The target is a DUF2249 domain-containing protein from Actinomycetes.

Target sequence: MLESGVARTDLDVRGLPRERRHALITAAVDALVPGEGFVLANDHDPVHLRTLLAERYPGQLTWEYLAEGPALWRVMIGRQACC

Starting antibody Fv, numbered sequentially along each chain: VH: QVQLQQSGADLVRPGASVKLSCTASGFSLRFNAIHWVKQRPEQGLEWIGRIVPVLRTTKYAPKFQDKATLTADTSSNTAYLQLSSLTSEDTAVYYCGRSNNLDSWGQGTTLTVSS VL: DIVMTQSQKLMSTSVGDRVSITCKASQIVNKYLAWYQQKPGQSPKPLIYLASNRHTGVPDRFTGSGSGTDFTLTINNVQSDDLADYFCLQVYSVPFTFGAGTKLELK

The predicted pose of the binder on its target:
């Protein structure tokens, strides 16, 4: 589902307060249909956000690290086209 | 309190272009997908496309790929549908809708294309 | 494109009846199916999302059921205010596609 369903520009939240990051990322995930995705650019490993999103979309998200710090973390977040 | 207010009815000539607007109140356009739908009595409801302002992405139904252009201005909380090279086939009511569930609809804009 | 088929175009009913309107998808859409009500000269009104969840303000006599490809909107105790067009929408994949609609009218 990579190329056809993935937004071309990273959603870059570096430098934003935590509350604003969570709001933007949640809105981006809410806007996906199955098979779509985007790349999040963050300044740290977004483990807390990963947990919150997994609770919101149980078993329905993919999470793939494309870059793992130290200054830039890039994560491919997708909606599964599943059953 | 959530509302989508669309621009008024328009009468245009074939070959022209038109830009229809959809202004959100009670929520931020930035945090929502906005969809556009065409309705004609004999062809029913057709999904035109979707814009996701936070991701800067658009998606169009294949039949509207060369007809429609979706944009959004988050500062005015307004989404736009531009239709080009108008023909009589473009005469319809056009709706905007919020989110992937289309849980709120604008009141519709009637477009008439007539010589 | 996923084709959504509403096999009944017109249904005649009486106040107090139970009516079931069906919608069939040409491919599996899981539970990504919505139902709308539309009266002449008005925009569509959301009824059901994710196959079975009622939108706020929708009376509980409206129920949605089904998953996969076969979906039903059931209206119990039909009221005169329920006379309208009803159509389904799949929101599983783009392009989103609508059923052609079922008109509910009074006998």

Every structure and binding verdict here comes from computation, not measurement.

Could heavy-chain R50I with light-chain Y32E weaken the interaction? R50 forms a salt bridge with target E36, while Y32 rests against target P34 and hydrogen-bonds to Q60 and R79.

Result: Yes, binding is predicted to weaken, so the starting design remains the running best. The pose shifts, with I50 touching target A27 and E32 pairing with target R56. These contacts probably fail to repay the lost polar interactions.

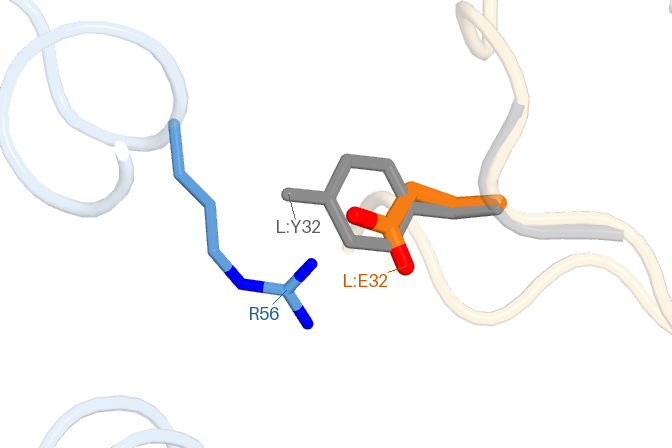
Light-chain Y32E near target R56, with the old binder overlaid on the new pose (old side chain gray, new orange, target blue). Here and below, any dashes link polar atoms that lie close in one sampled model; the text counts only contacts that most of the models share.

Does binding drop after heavy-chain N100S with light-chain Y92N? N100 hydrogen-bonds to the target backbone at A31 and L32, and Y92 touches target P34.

Result: Yes, predicted binding drops sharply. No reliable pose emerges, but the shorter side chains may fall short of their partners.

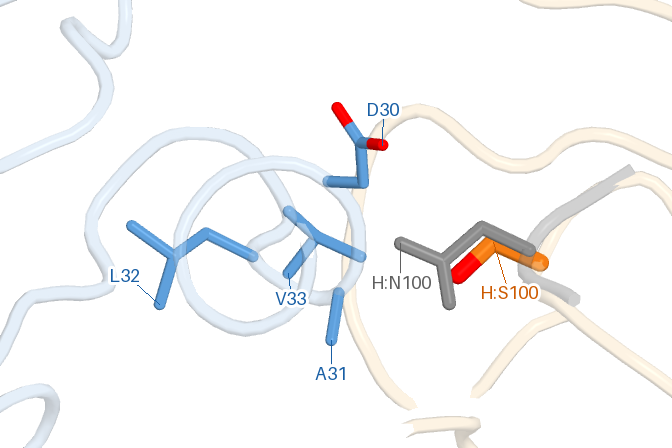
Heavy-chain N100S, overlaid on the earlier pose beside target D30, A31, L32 and V33.

Is the heavy-chain R30E and V54F variant worth pursuing? R30 touches target L24 near the like-charged R20, and V54 lies against target L24 and A28.

Result: No, it is predicted to bind far worse, and its placement is uncertain. Glutamate should suit target R20, so phenylalanine crowding the helix is plausible, though neither substitution is tested alone.

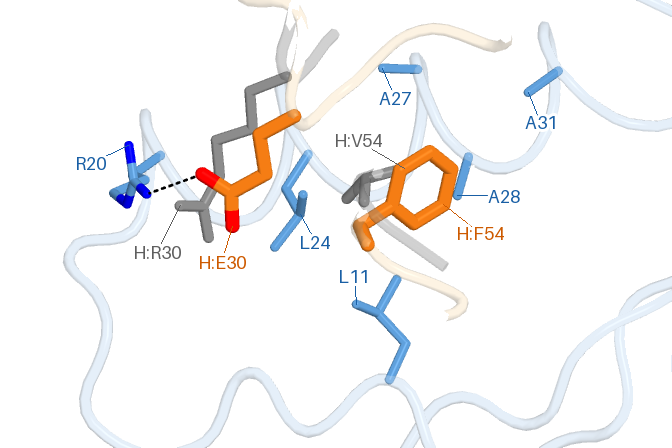
Heavy-chain V54F and R30E with target R20, L24, A27 and A28.

Should we worry about heavy-chain R50Y with light-chain Y32T? R50 pairs with target E36, and Y32 contacts target P34, Q60 and R79.

Result: Yes, binding is predicted to worsen greatly, with no dependable pose. Tyrosine lacks arginine's charge and threonine lacks tyrosine's reach, so both patches may suffer.

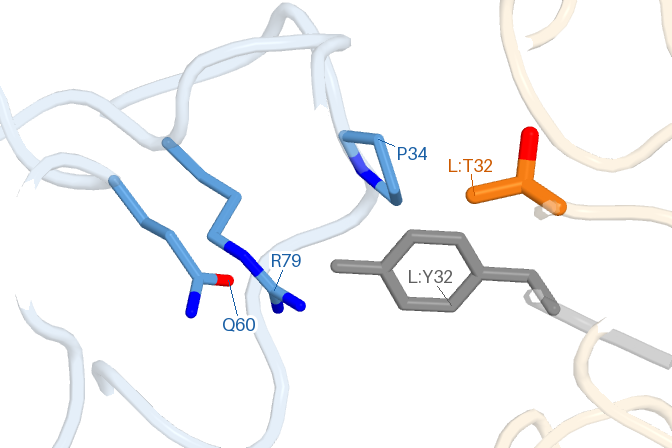
Light-chain Y32T with target P34, Q60 and R79.

Do heavy-chain F31Y and L55F change the binder's hold? F31 sits against target L24 and A27, and L55 against target A28 and F38.

Result: Yes, the modelled hold is much weaker. The new contacts are unclear, but this nonpolar surface may have little room for an added hydroxyl or ring.

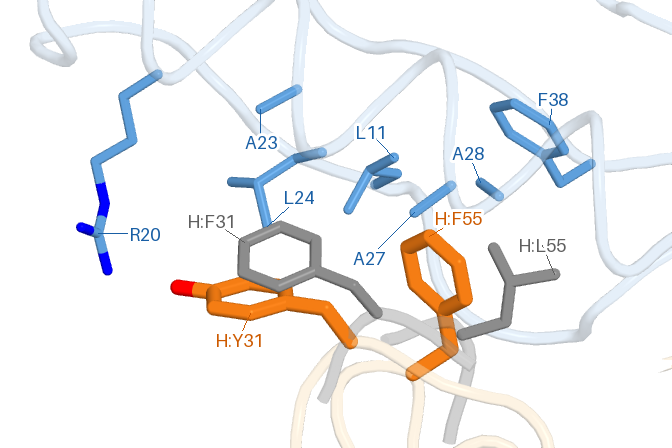
Heavy-chain L55F and F31Y, overlaid on the earlier pose near target L24, A27, A28 and F38.

Briefly, what do light-chain V91N and V94L do to binding? Both valines only graze target V33.

Result: They greatly improve predicted binding, and this variant becomes the running best. L94 now rests against target V33, while N91 still only grazes it. Heavy-chain V54 gains target A27, and light-chain Y92 hydrogen-bonds to the target A81 backbone. Leucine's longer nonpolar reach may help, although the gain belongs to the pair.

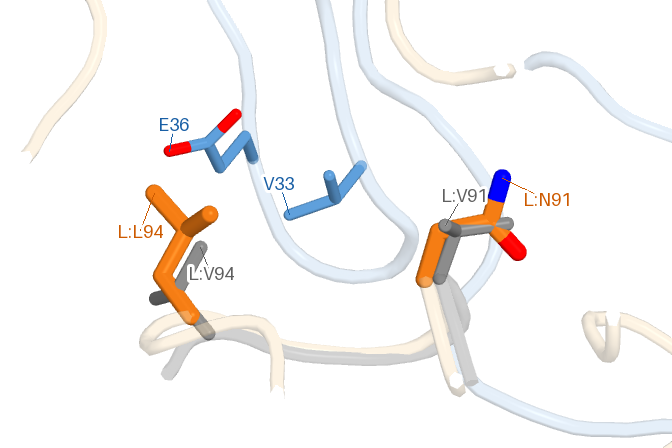
Light-chain V94L and V91N with target V33 and E36.

Could light-chain N91R and L94M weaken the interaction? N91 brushes target V33, and L94 sits against it.

Result: Yes, they are predicted to weaken it greatly. M94 keeps that contact, and R91 skims target V33 and P34. Light-chain N30 gains target C83, but heavy-chain R30 and V54 lose target L24 and L11, respectively. The longer side chains may shift how the antibody sits.

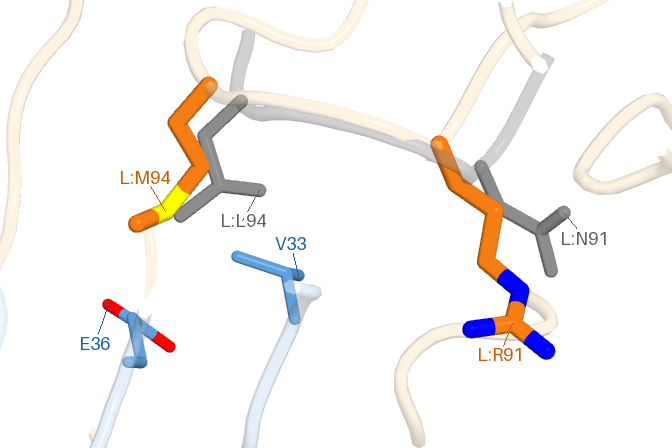
Light-chain L94M and N91R with target V33 and E36.

Does binding go down after heavy-chain R30Y with light-chain N30S? R30 touches target L24, while N30 only skims target A81, C82 and C83.

Result: No, predicted binding goes up, giving a new running best. Y30 keeps target L24, S30 grazes target C82, and light-chain Y92 settles against C82, moving its backbone hydrogen bond there from A81. Removing a positive charge from the neighborhood of target R20 may contribute.

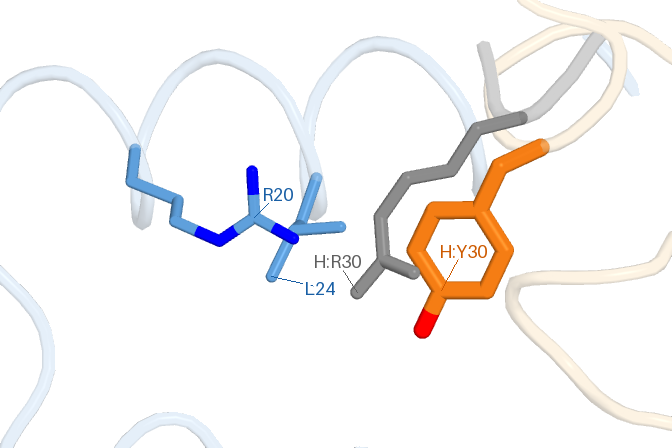
Heavy-chain R30Y with target R20 and L24.

Is the heavy-chain V54I and N100K variant worth pursuing? V54 contacts target L11, L24, A27 and A28, while N100 hydrogen-bonds to the target backbone at D30, A31 and L32.

Result: Not for binding, which is predicted to stay similar, so the running best stands. I54 keeps target L24 and A28. K100 bonds to the target L32 backbone but lies near positively charged R79, and light-chain Y32 loses its hydrogen bonds. The contacts do not explain why this costs so little.

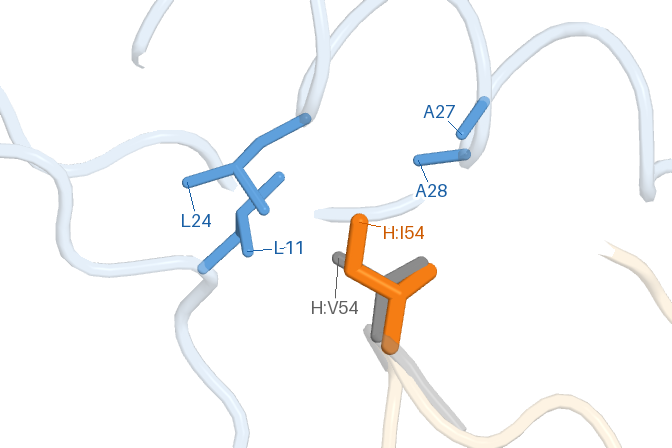
Heavy-chain V54I with target L11, L24, A27 and A28.

Are heavy-chain R50Y and L55H cause for concern? R50 bonds to target E36 and the A31 backbone, and L55 touches target A28 and F38.

Result: Yes, binding is predicted to be far worse, and no pose can be trusted. Likely costs are the missing salt bridge and a polar histidine facing a nonpolar patch.

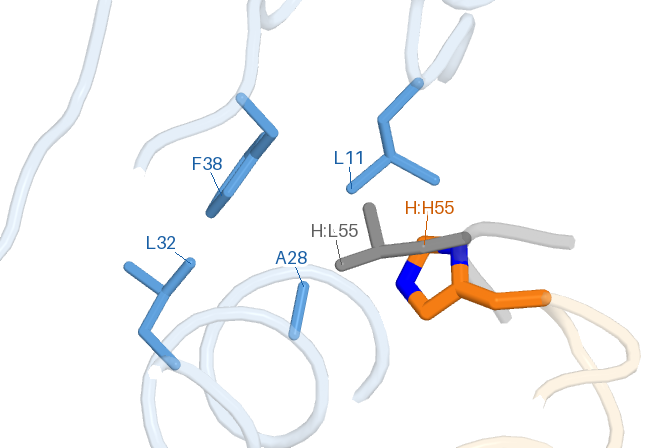
Heavy-chain L55H with target L11, A28, L32 and F38.

If we swap in heavy-chain Y30L and light-chain Y92V, does the binder hold on differently? Y30 touches target L24, while Y92 contacts target P34 and C82 and bonds to the latter's backbone.

Result: Yes, it is expected to hold on better, and both substitutions join the running best. L30 keeps target L24, V92 keeps target C82, and light-chain Y32 now reaches C82 too. Compact nonpolar side chains may fit well enough to outweigh the lost hydrogen bond.

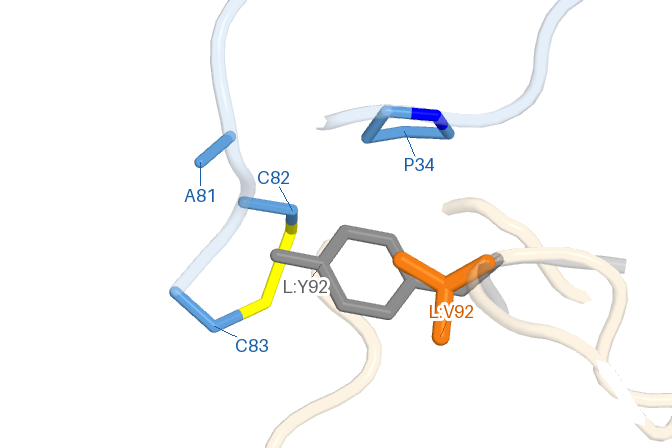
Light-chain Y92V with target P34, A81, C82 and C83.

In short, how do heavy-chain V52Q and light-chain L94Y affect binding? V52 rests on target A31, and L94 on target V33.

Result: They severely impair predicted binding. Both contacts persist, Y94 adds a hydrogen bond to target E36, and light-chain V92 gains target P34. However, heavy-chain A33 and R50 lose their contacts with target A31, suggesting that the larger residues disturb a close fit.

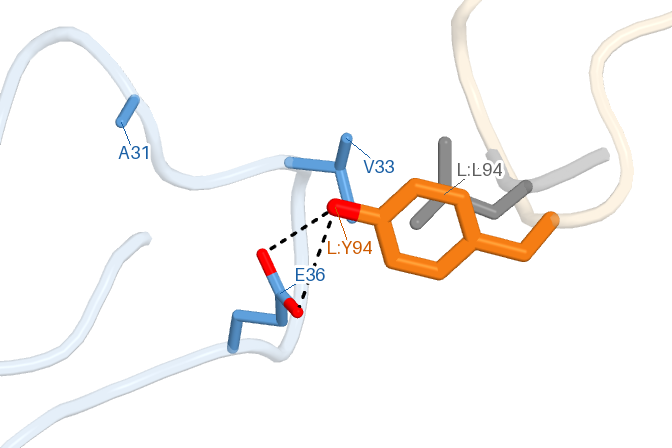
Light-chain L94Y with target A31, V33 and E36.

Could heavy-chain L30W and N100F weaken the interaction? L30 touches target L24, and N100 bonds to the target backbone from D30 to L32.

Result: Yes, a large loss is predicted. W30 finds no stable partner, while F100 lies against target D30 and R79, keeping a backbone hydrogen bond to D30. Light-chain Y32 and V92 gain contacts, but heavy-chain V54 loses target L11 and A27, and light-chain I28 loses target C83. The bulky rings may unseat the binder.

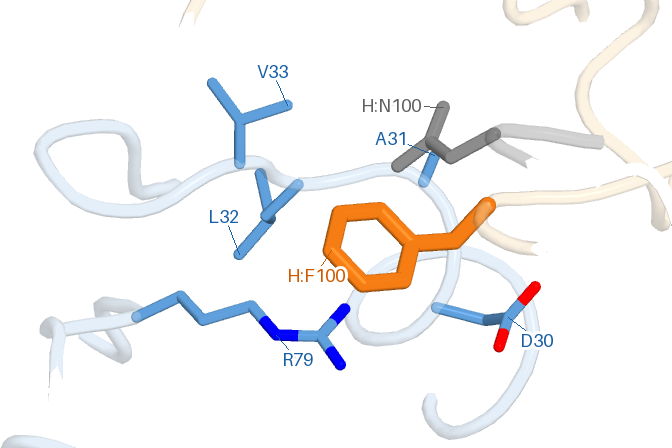
Heavy-chain N100F with target D30, A31, L32 and R79.

Does binding fall after light-chain V29I and V92L? V29 grazes target C82 and C83, and V92 sits against C82.

Result: No, predicted binding stays about level, and the running best is unchanged. I29 only brushes target C83. L92 adds target P34 while light-chain Y32 loses target C82, changes that may cancel.

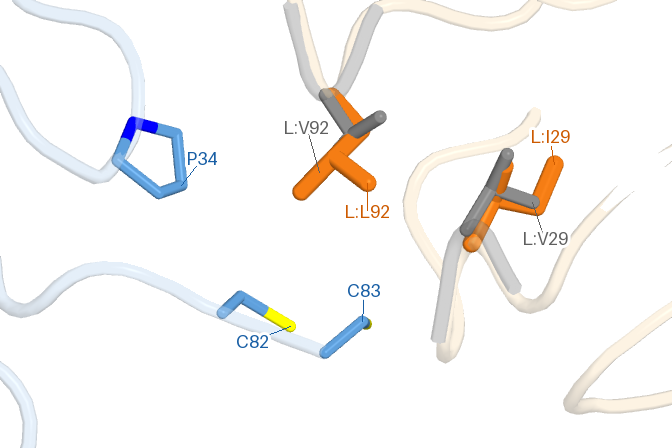
Light-chain V92L and V29I with target P34, C82 and C83.

Is heavy-chain R50Y with light-chain L94E worth pursuing? R50 bonds to target E36 and the A31 backbone, and L94 covers target V33.

Result: No, it is predicted to bind far worse, without a reliable pose. The salt bridge cannot form, and glutamate probably sits poorly beside the target's nonpolar V33 and acidic E36.

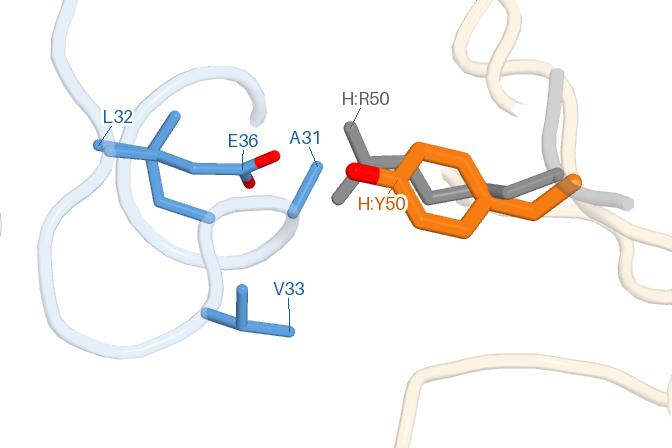
Heavy-chain R50Y, overlaid on the earlier pose near target A31, L32, V33 and E36.

The overall best design carries heavy-chain R30L and light-chain N30S, V91N, Y92V and V94L, and is predicted to bind far better than the start.

Final sequence: VH: QVQLQQSGADLVRPGASVKLSCTASGFSLLFNAIHWVKQRPEQGLEWIGRIVPVLRTTKYAPKFQDKATLTADTSSNTAYLQLSSLTSEDTAVYYCGRSNNLDSWGQGTTLTVSS VL: DIVMTQSQKLMSTSVGDRVSITCKASQIVSKYLAWYQQKPGQSPKPLIYLASNRHTGVPDRFTGSGSGTDFTLTINNVQSDDLADYFCLQNVSLPFTFGAGTKLELK

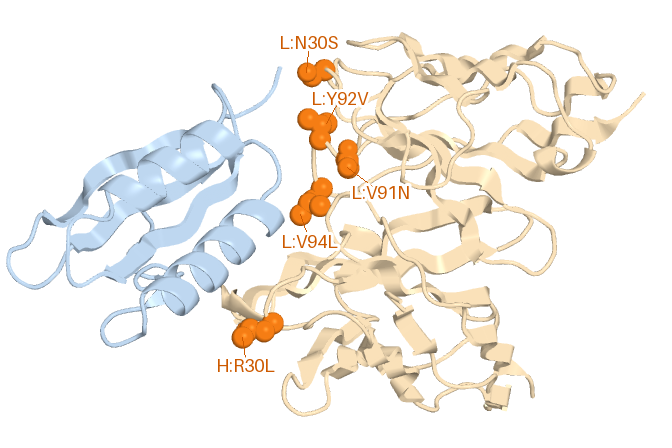
The final complex, with the target pale blue, the binder pale orange and side chains that differ from the start as orange spheres.

The predictions favor a closely fitted nonpolar surface against the target helix bearing L24, A27, A28 and A31, supplied by heavy-chain L30, F31, A33, V52, V54 and L55. They also favor nonpolar cover for the target's loops, with light-chain L94 and F96 on target V33, and valine or leucine at light-chain 92 beside target C82.

The favored polar anchors are positive heavy-chain R50 and K59 facing target E36, heavy-chain N100 bonding to the target backbone at D30 to L32, and light-chain Y32 reaching target Q60 and R79. Lysine at heavy-chain 100 is tolerated alongside V54I.

Because substitutions come in pairs, advice on single positions remains inference. Still, every variant that replaces heavy-chain R50 is predicted to bind worse. The predictions also discourage rings at heavy-chain 54, 55 and 100, glutamine at heavy-chain 52, and charge at light-chain 91 or 94.